# Mutating an antibody Fv against an ACT domain-containing protein

The target is an ACT domain-containing protein from Spirosomataceae.

Target sequence: MYEQPQPDLPTLPSWQTVFQITGFDRLNFVGDVTNAIPQDEHCRILNLSFEADGVRAFGHLTVQTNDQQHFLLITRRLQSVKGLVSITQIN

Starting Fv, with heavy (HC) and light (LC) chains each numbered sequentially: VH: QVQLQQSGPELVRPGVSVKISCKGSGYDFNKAFIHWVKQSHAKSLEWIGVFIVKLNVTNYNQKFKGRATMTVDKSSSTAYMELARLTSEDSAIYYCARDTLEKTPGEDPFYWGQGTSVTVSS VL: DIVLTQSPASLAVSLGQRATISCRASESVSSSSLHFLNWFQQKPGQPPKLLISAGSRLASGVPARFIGSGSGTDFSLNIHPVEEDDTAMYFCQQDASLELTFGGGTKLEIK

Co-folded model of the target and the binder:
Amino acid sequence: MYEQPQPDLPTLPSWQTVFQITGFDRLNFVGDVTNAIPQDEHCRILNLSFEADGVRAFGHLTVQTNDQQHFLLITRRLQSVKGLVSITQIN
Amino acid sequence: QVQLQQSGPELVRPGVSVKISCKGSGYDFNKAFIHWVKQSHAKSLEWIGVFIVKLNVTNYNQKFKGRATMTVDKSSSTAYMELARLTSEDSAIYYCARDTLEKTPGEDPFYWGQGTSVTVSS
Amino acid sequence: DIVLTQSPASLAVSLGQRATISCRASESVSSSSLHFLNWFQQKPGQPPKLLISAGSRLASGVPARFIGSGSGTDFSLNIHPVEEDDTAMYFCQQDASLELTFGGGTKLEIK
């Protein structure tokens, strides 16, 4: 059995940020949170975990980027989500 | 309560530099994005750039790259913008403004300093 | 650069009536239901003050008679009823990109 090896690329500098997010429980809140993340080759959602209790939605979003300036764009976009109450960077 | 206090008016000759300060209070300076904005006589607003304090990273409007230098002093919660090789066209009011990495409940995303008037006389 | 075009450049409105200010972007400043368009008020001799963020979200202490709306490339600020204290310059500003840009401003006067 033969597999063609993938080349080992050097790990490019990357930054991983965990956001703790709370908001009002509403239709499409989590969808709007994910839509706030830029759709480009510089940014990637690694993890998304949200819960809701009928009043509040809360959870964690982990984002990785290879461009430090994209964290500015991510935070500005997240603040635009309707019903968002708080954003805290955990790490 | 978020407050940004800028340094006082500057009257300078052409060809010199000016350095404007912007002291912040009422928020975590390390989590701030500090923007600088020029307002000319025509009332138009022009973005100069942003300093991302936590990352120690800058992004400049290409028009000002090479003339504007943004720095911070974290120990005094103060941001600085230095503009070099001034001409009469640089006469304007310069603002700092704070944006943030985090959102606290009830906090607005954007707060302005009172402005610093720069007059370049020939 | 995303160019923002405001209209009108100046506007005179009778006390108690409606003022409408338009902001058109050269490309979309929205993503799905998210809007990256802010409105600022600047009274004479003062710095700009945030009125509306995210297209329609009222800033702290701003009365509900200020209404932001729109999506994509077309946004508006409505003030109804206008009051004497509303005499100011009004600017739209986008934060959809890393480089911020501003509209040219609209001067509102109350007659």

All structures and binding outcomes here are computed predictions, not measurements.

## Step 1: HC p.Leu101Thr

HC Leu101, in CDR-H3, only grazes target Phe19, Thr75, Ile87 and Gln89. With p.Leu101Thr, the binder is expected to bind about as tightly. The smaller, more polar threonine packs against target Phe71, apparently an even trade. The starting design remains the parent sequence.

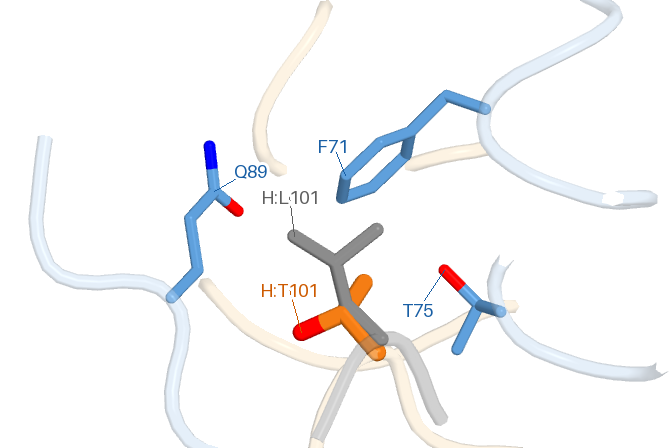
HC p.Leu101Thr near target Phe71, Thr75 and Gln89, with the old side chain gray, the new one orange and target residues blue. In every panel, a dashed line is a polar contact in that particular model; the text follows the consensus of the predictions, so the two can differ.

## Step 2: LC p.Ser32Gly

LC Ser32, in CDR-L1, brushes target Asn35. The p.Ser32Gly variant is predicted to bind about as well as the parent sequence. Glycine keeps the same faint contact, suggesting that the hydroxyl contributes little. The mutation is dropped.

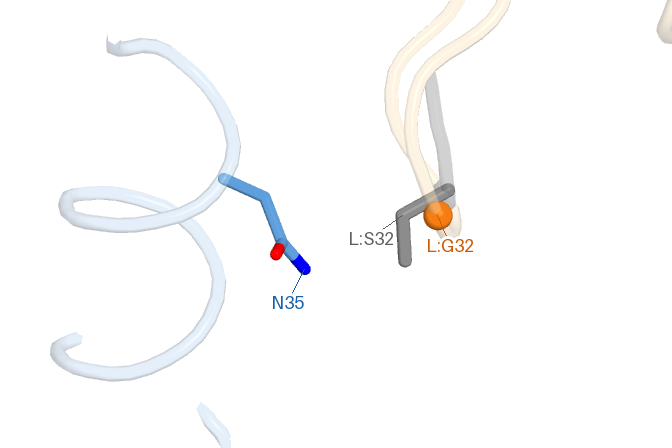
LC p.Ser32Gly beside target Asn35.

## Step 3: LC p.Ser97Gly

LC Ser97, in CDR-L3, hydrogen-bonds through its backbone to target Arg76. With p.Ser97Gly introduced, predicted affinity falls. The bond survives, while HC Lys103 and Pro105 lose some packing on the target's strand. The local contacts offer no explanation, though glycine may leave the loop too flexible. Serine stays.

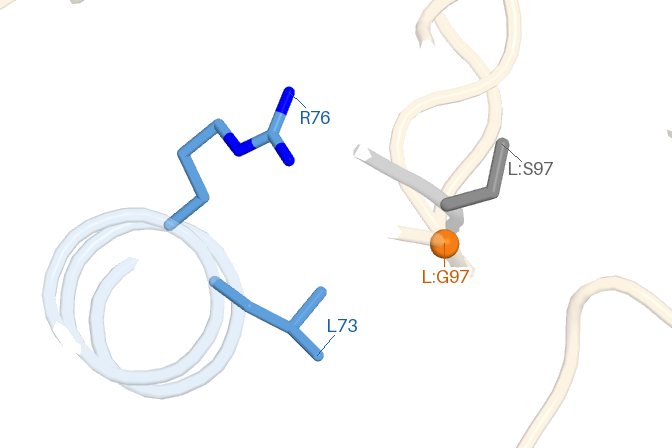
LC p.Ser97Gly near target Leu73 and Arg76.

## Step 4: LC p.Leu98Gly

LC Leu98, also in CDR-L3, packs against target Gln69 and Leu73. If the binder undergoes p.Leu98Gly, the complex is predicted to form about as readily. Glycine hardly reaches the helix, but HC Ile52 gains packing on target Gln68 and Phe71, which may compensate. The parent sequence is unchanged.

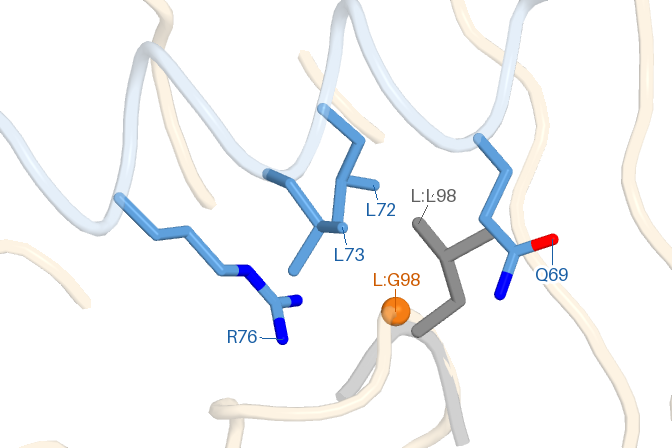
LC p.Leu98Gly near target Gln69, Leu72, Leu73 and Arg76.

## Step 5: LC p.Ser33Asn

LC Ser33, in CDR-L1, hydrogen-bonds to target Asp32. The expected effect of p.Ser33Asn on affinity is negligible. Asparagine only skims the aspartate, so this neutral hydrogen bond seems to be worth little. The mutation is not kept.

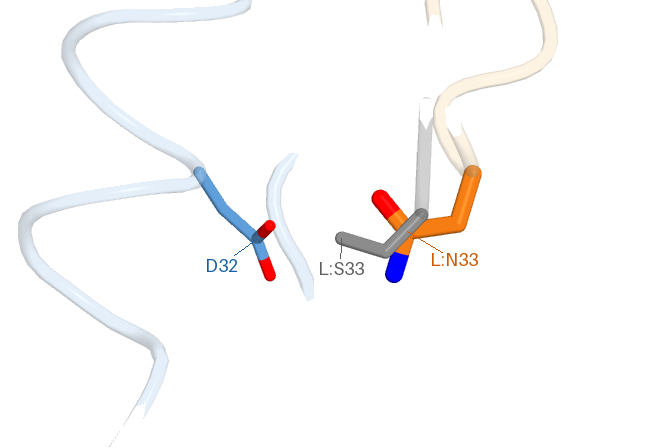
LC p.Ser33Asn beside target Asp32.

## Step 6: HC p.Thr58Ser

HC Thr58, in CDR-H2, makes a backbone hydrogen bond to target Gln69. The mutation is predicted to leave binding essentially as is. Serine has no lasting contact with the target, which suggests that the bond is dispensable. Threonine stays.

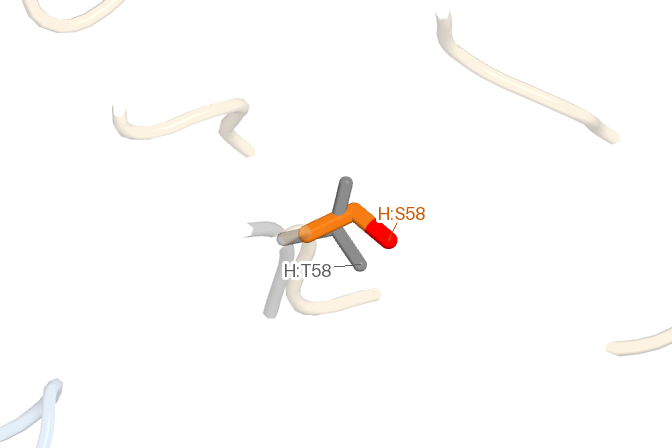
HC p.Thr58Ser, with no target residue close enough to draw.

## Step 7: HC p.Pro109Asn

HC Pro109, in CDR-H3, lightly touches target Gln79. With p.Pro109Asn, the binder is expected to bind about as tightly. Asparagine hydrogen-bonds to Gln79, but losing proline's rigidity, along with contacts elsewhere, may cancel the gain. The mutation is set aside.

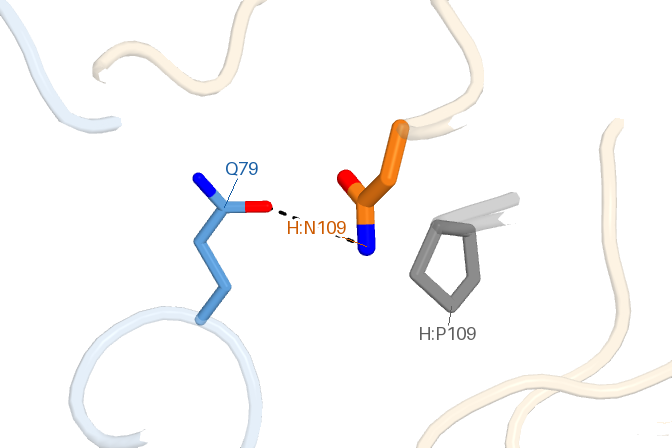
HC p.Pro109Asn beside target Gln79.

## Step 8: LC p.Leu34Val

LC Leu34, in CDR-L1, packs against target Ala36 and Val81. The p.Leu34Val variant is predicted to bind more avidly than the parent sequence. Valine rests against target Asp32, Ser80 and Val81, while HC Leu55 and Leu101 gain packing on target Phe71, and HC Phe110 on target Arg76. The shorter side chain probably lets the whole Fv seat better. This variant becomes the parent sequence.

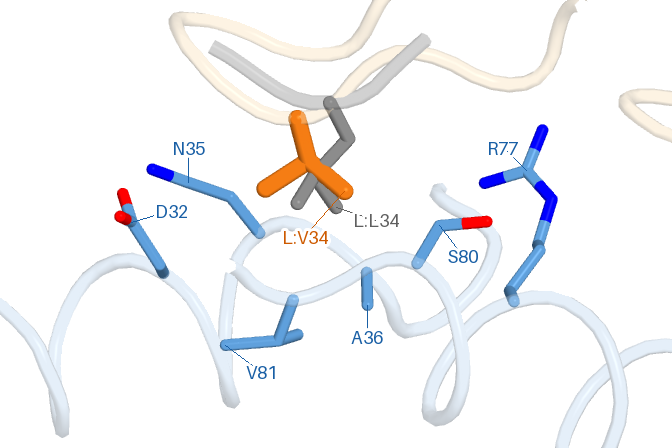
LC p.Leu34Val among target Asp32, Asn35, Ala36, Arg77, Ser80 and Val81.

## Step 9: LC p.Ala96Tyr

LC Ala96, in CDR-L3, hydrogen-bonds through its backbone to target Arg77. With p.Ala96Tyr introduced, predicted affinity falls sharply. Tyrosine packs on Arg77, but the hydrogen bond disappears, as does a salt bridge between HC Asp99 and target Arg76. The ring probably needs more room than the site offers and disturbs the hold on both arginines. Alanine stays.

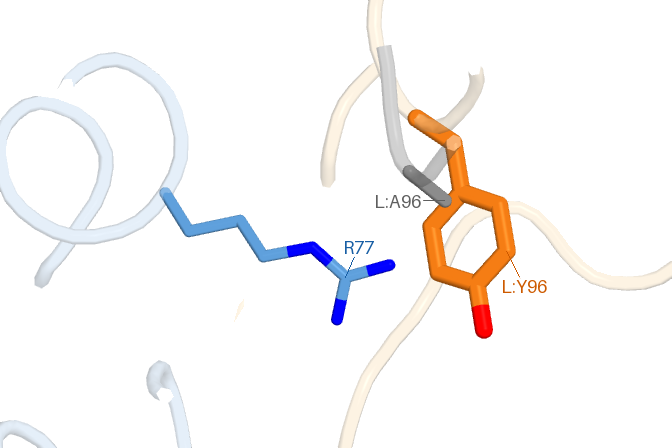
LC p.Ala96Tyr beside target Arg77.

## Step 10: HC p.Asn56Ser

HC Asn56, in CDR-H2, has no stable contact with the target. After p.Asn56Ser, the complex is predicted to form about as readily. Serine makes no stable contact either, as suits a position outside the interface. The parent sequence is unchanged.

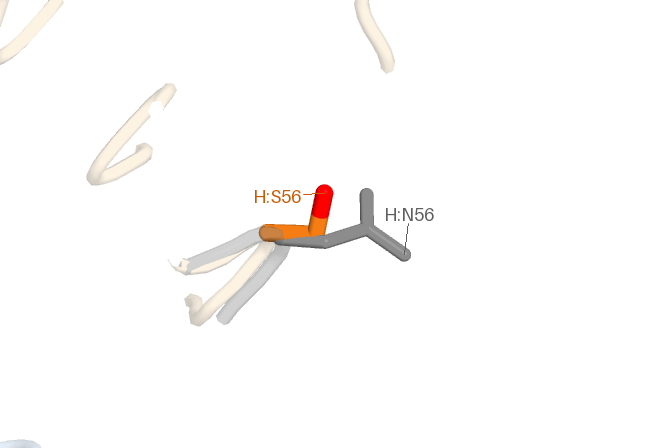
HC p.Asn56Ser, with no target residue in drawing range.

## Step 11: HC p.Val57Tyr

HC Val57, in CDR-H2, packs against target Gln68. The expected effect of p.Val57Tyr on affinity is strongly detrimental. Tyrosine still meets Gln68, but neighbouring HC Thr58 and Asn59 both lose hold of target Gln69. The bulky ring may push this stretch of the loop off the helix. Valine stays.

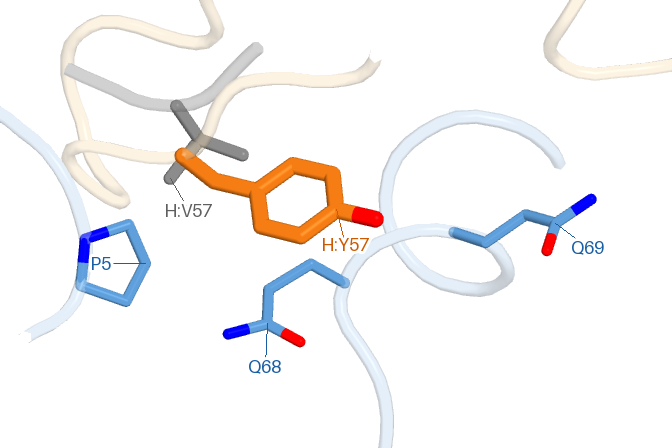
HC p.Val57Tyr near target Pro5, Gln68 and Gln69.

## Step 12: LC p.Ala54Thr

LC Ala54, in CDR-L2, packs against target Ser80. The mutation is predicted to weaken binding greatly. Threonine keeps that contact and new hydrogen bonds form elsewhere, but HC Asp99 loses its salt bridge to target Arg76, HC Lys54 its hydrogen bond to target Gln89, and HC Phe33 its packing on target Phe71. A branched side chain in a snug spot may tilt the Fv. Alanine stays.

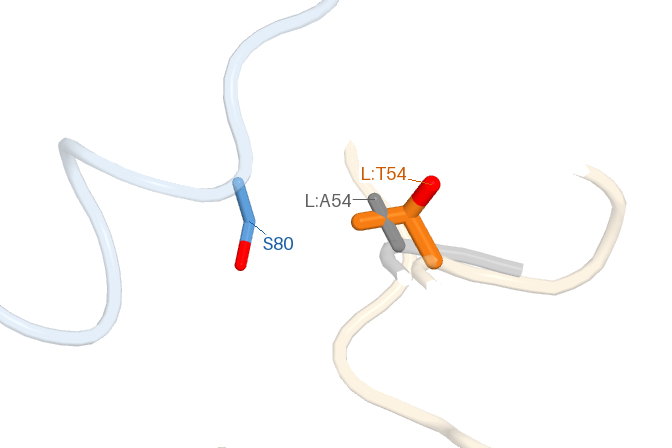
LC p.Ala54Thr beside target Ser80.

## Step 13: LC p.Ser33Arg

LC Ser33 still hydrogen-bonds to target Asp32. With p.Ser33Arg, the binder is expected to bind more tightly. Arginine forms a salt bridge with Asp32 and packs against both it and target Asn28. Since neutral asparagine made no appreciable difference to the prediction, positive charge and longer reach are the likely reasons. The mutation joins LC Val34 in the parent sequence.

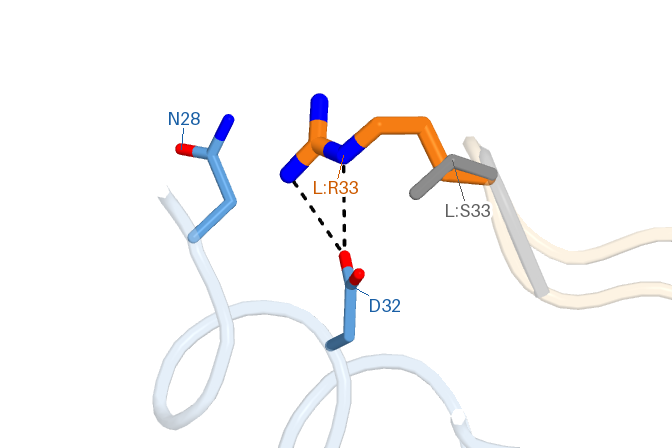
LC p.Ser33Arg near target Asn28 and Asp32.

## Step 14: HC p.Phe110Tyr

HC Phe110, in CDR-H3, only grazes target Arg76 in the current model. The p.Phe110Tyr variant is predicted to bind more avidly than the parent sequence. Tyrosine packs against Arg76, and adjacent HC Pro109 now does too. The hydroxyl makes no evident hydrogen bond to the target, but a more polar, electron-rich ring may suit the charged arginine. The mutation is carried forward.

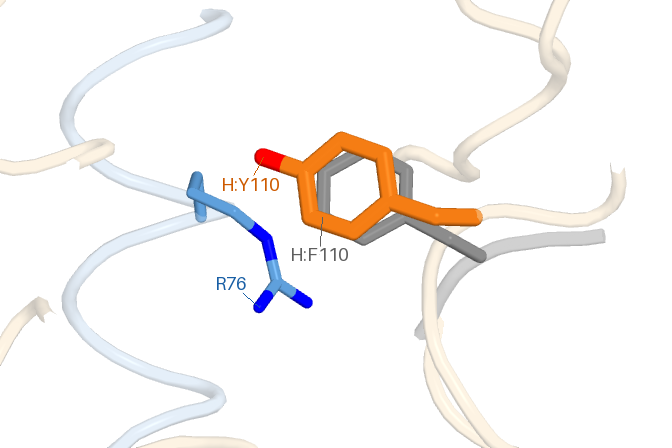
HC p.Phe110Tyr beside target Arg76.

## Step 15: HC p.Leu101Met

HC Leu101 now packs against target Phe71. With p.Leu101Met introduced, predicted affinity holds about steady. Flexible methionine keeps that contact and also reaches target Gln89, which apparently adds little. Leucine stays.

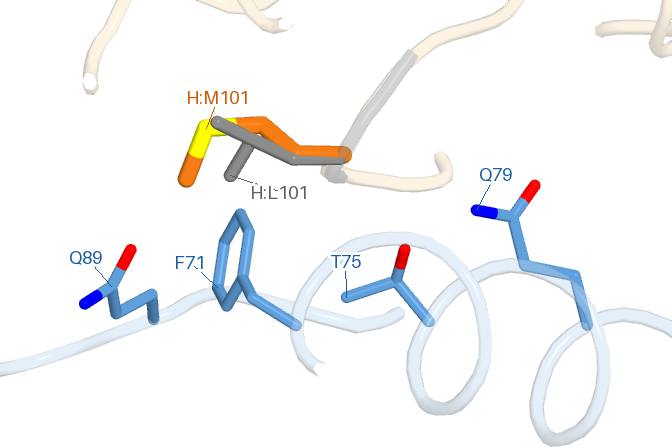
HC p.Leu101Met near target Phe71, Thr75, Gln79 and Gln89.

## Step 16: HC p.Leu101Thr

The mutation from step 1 returns, this time replacing a leucine that rests on target Phe71. With threonine here, the complex is predicted to form about as readily. The Phe71 contact persists, so the position seems to accept side chains of varied length and polarity. The parent sequence is unchanged.

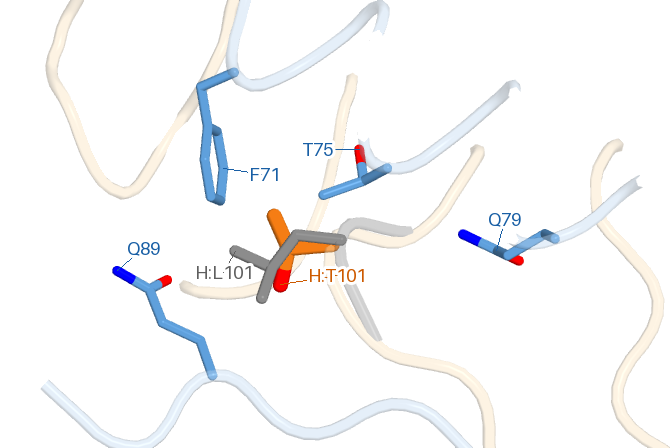
HC p.Leu101Thr near target Phe71, Thr75, Gln79 and Gln89.

## Step 17: HC p.Glu102Trp

HC Glu102, in CDR-H3, packs against target Ile87 and Thr88 and hydrogen-bonds to the backbone of target Gln89. The expected effect of p.Glu102Trp on affinity is detrimental. Tryptophan packs on Thr88 and Gln89 but loses the hydrogen bond, and HC Lys103 slips off target Ser86. This strand seems to prefer a polar partner to a large ring. Glutamate stays.

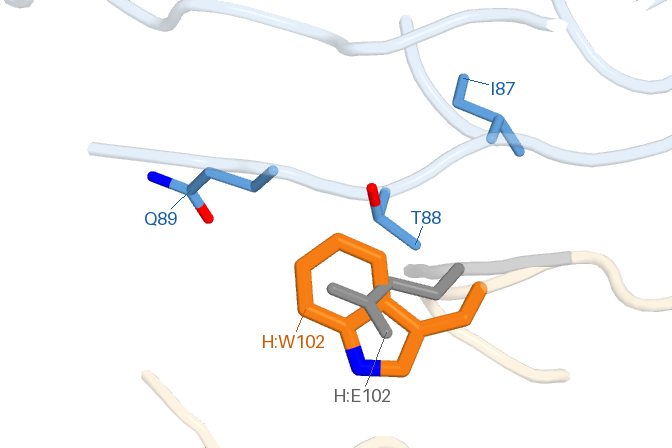
HC p.Glu102Trp along target Ile87, Thr88 and Gln89.

## Step 18: LC p.Val34Leu

LC Val34 packs against target Asp32, Ser80 and Val81, and this mutation restores the starting leucine. It is predicted to weaken binding greatly. Leucine returns to target Ala36 and Val81, LC Ser31 loses its hydrogen bond to the backbone of target Asn35, and HC Phe33 and Leu101 come off target Phe71. As in step 8, the longer side chain seems to keep the Fv from seating well. Valine stays.

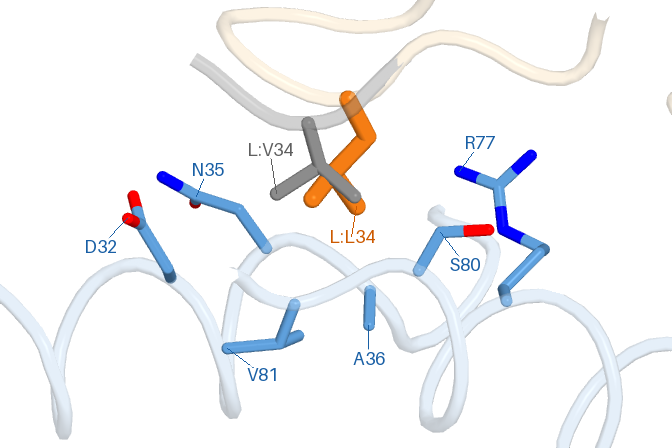
LC p.Val34Leu among target Asp32, Asn35, Ala36, Arg77, Ser80 and Val81.

## Final design: LC p.Ser33Arg/p.Leu34Val and HC p.Phe110Tyr

The best design comes from step 14. It is predicted to bind far more tightly than the starting Fv, and its interface is modelled with confidence.

Final sequence: VH: QVQLQQSGPELVRPGVSVKISCKGSGYDFNKAFIHWVKQSHAKSLEWIGVFIVKLNVTNYNQKFKGRATMTVDKSSSTAYMELARLTSEDSAIYYCARDTLEKTPGEDPYYWGQGTSVTVSS VL: DIVLTQSPASLAVSLGQRATISCRASESVSSSRVHFLNWFQQKPGQPPKLLISAGSRLASGVPARFIGSGSGTDFSLNIHPVEEDDTAMYFCQQDASLELTFGGGTKLEIK

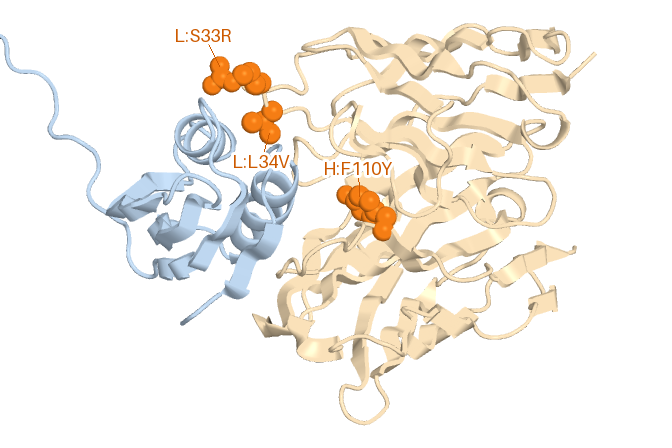
The final complex, with the target pale blue, the binder pale orange and side chains that differ from the start as orange spheres.

## What this target wants from a binder

The predictions favor a close fit along the target helix running from Gln68 to Ser80. Its Phe71 and Leu72 take hydrophobic packing from HC Phe33, Val50, Ile52, Leu55 and Leu101. Its Arg76 draws salt bridges from HC Asp99 and LC Asp95, and prefers tyrosine to phenylalanine at HC position 110.

Near target Asp32, the models favor a long, positive side chain at LC position 33 and a compact valine at LC position 34. Along the target strand from Val85 to Gln89, they favor hydrogen bonds to the backbone, supplied by the HC Glu102 side chain and the HC Lys103 main chain.

The main thing to avoid, by these predictions, is added bulk where the fit appears snug: leucine at LC 34, threonine at LC 54, tyrosine at LC 96 or HC 57, and tryptophan at HC 102. Glycine at LC 97 is also disfavored. The mutations tried at HC 56, 58, 101 and 109 and at LC 32 and 98 are predicted to be tolerated without benefit.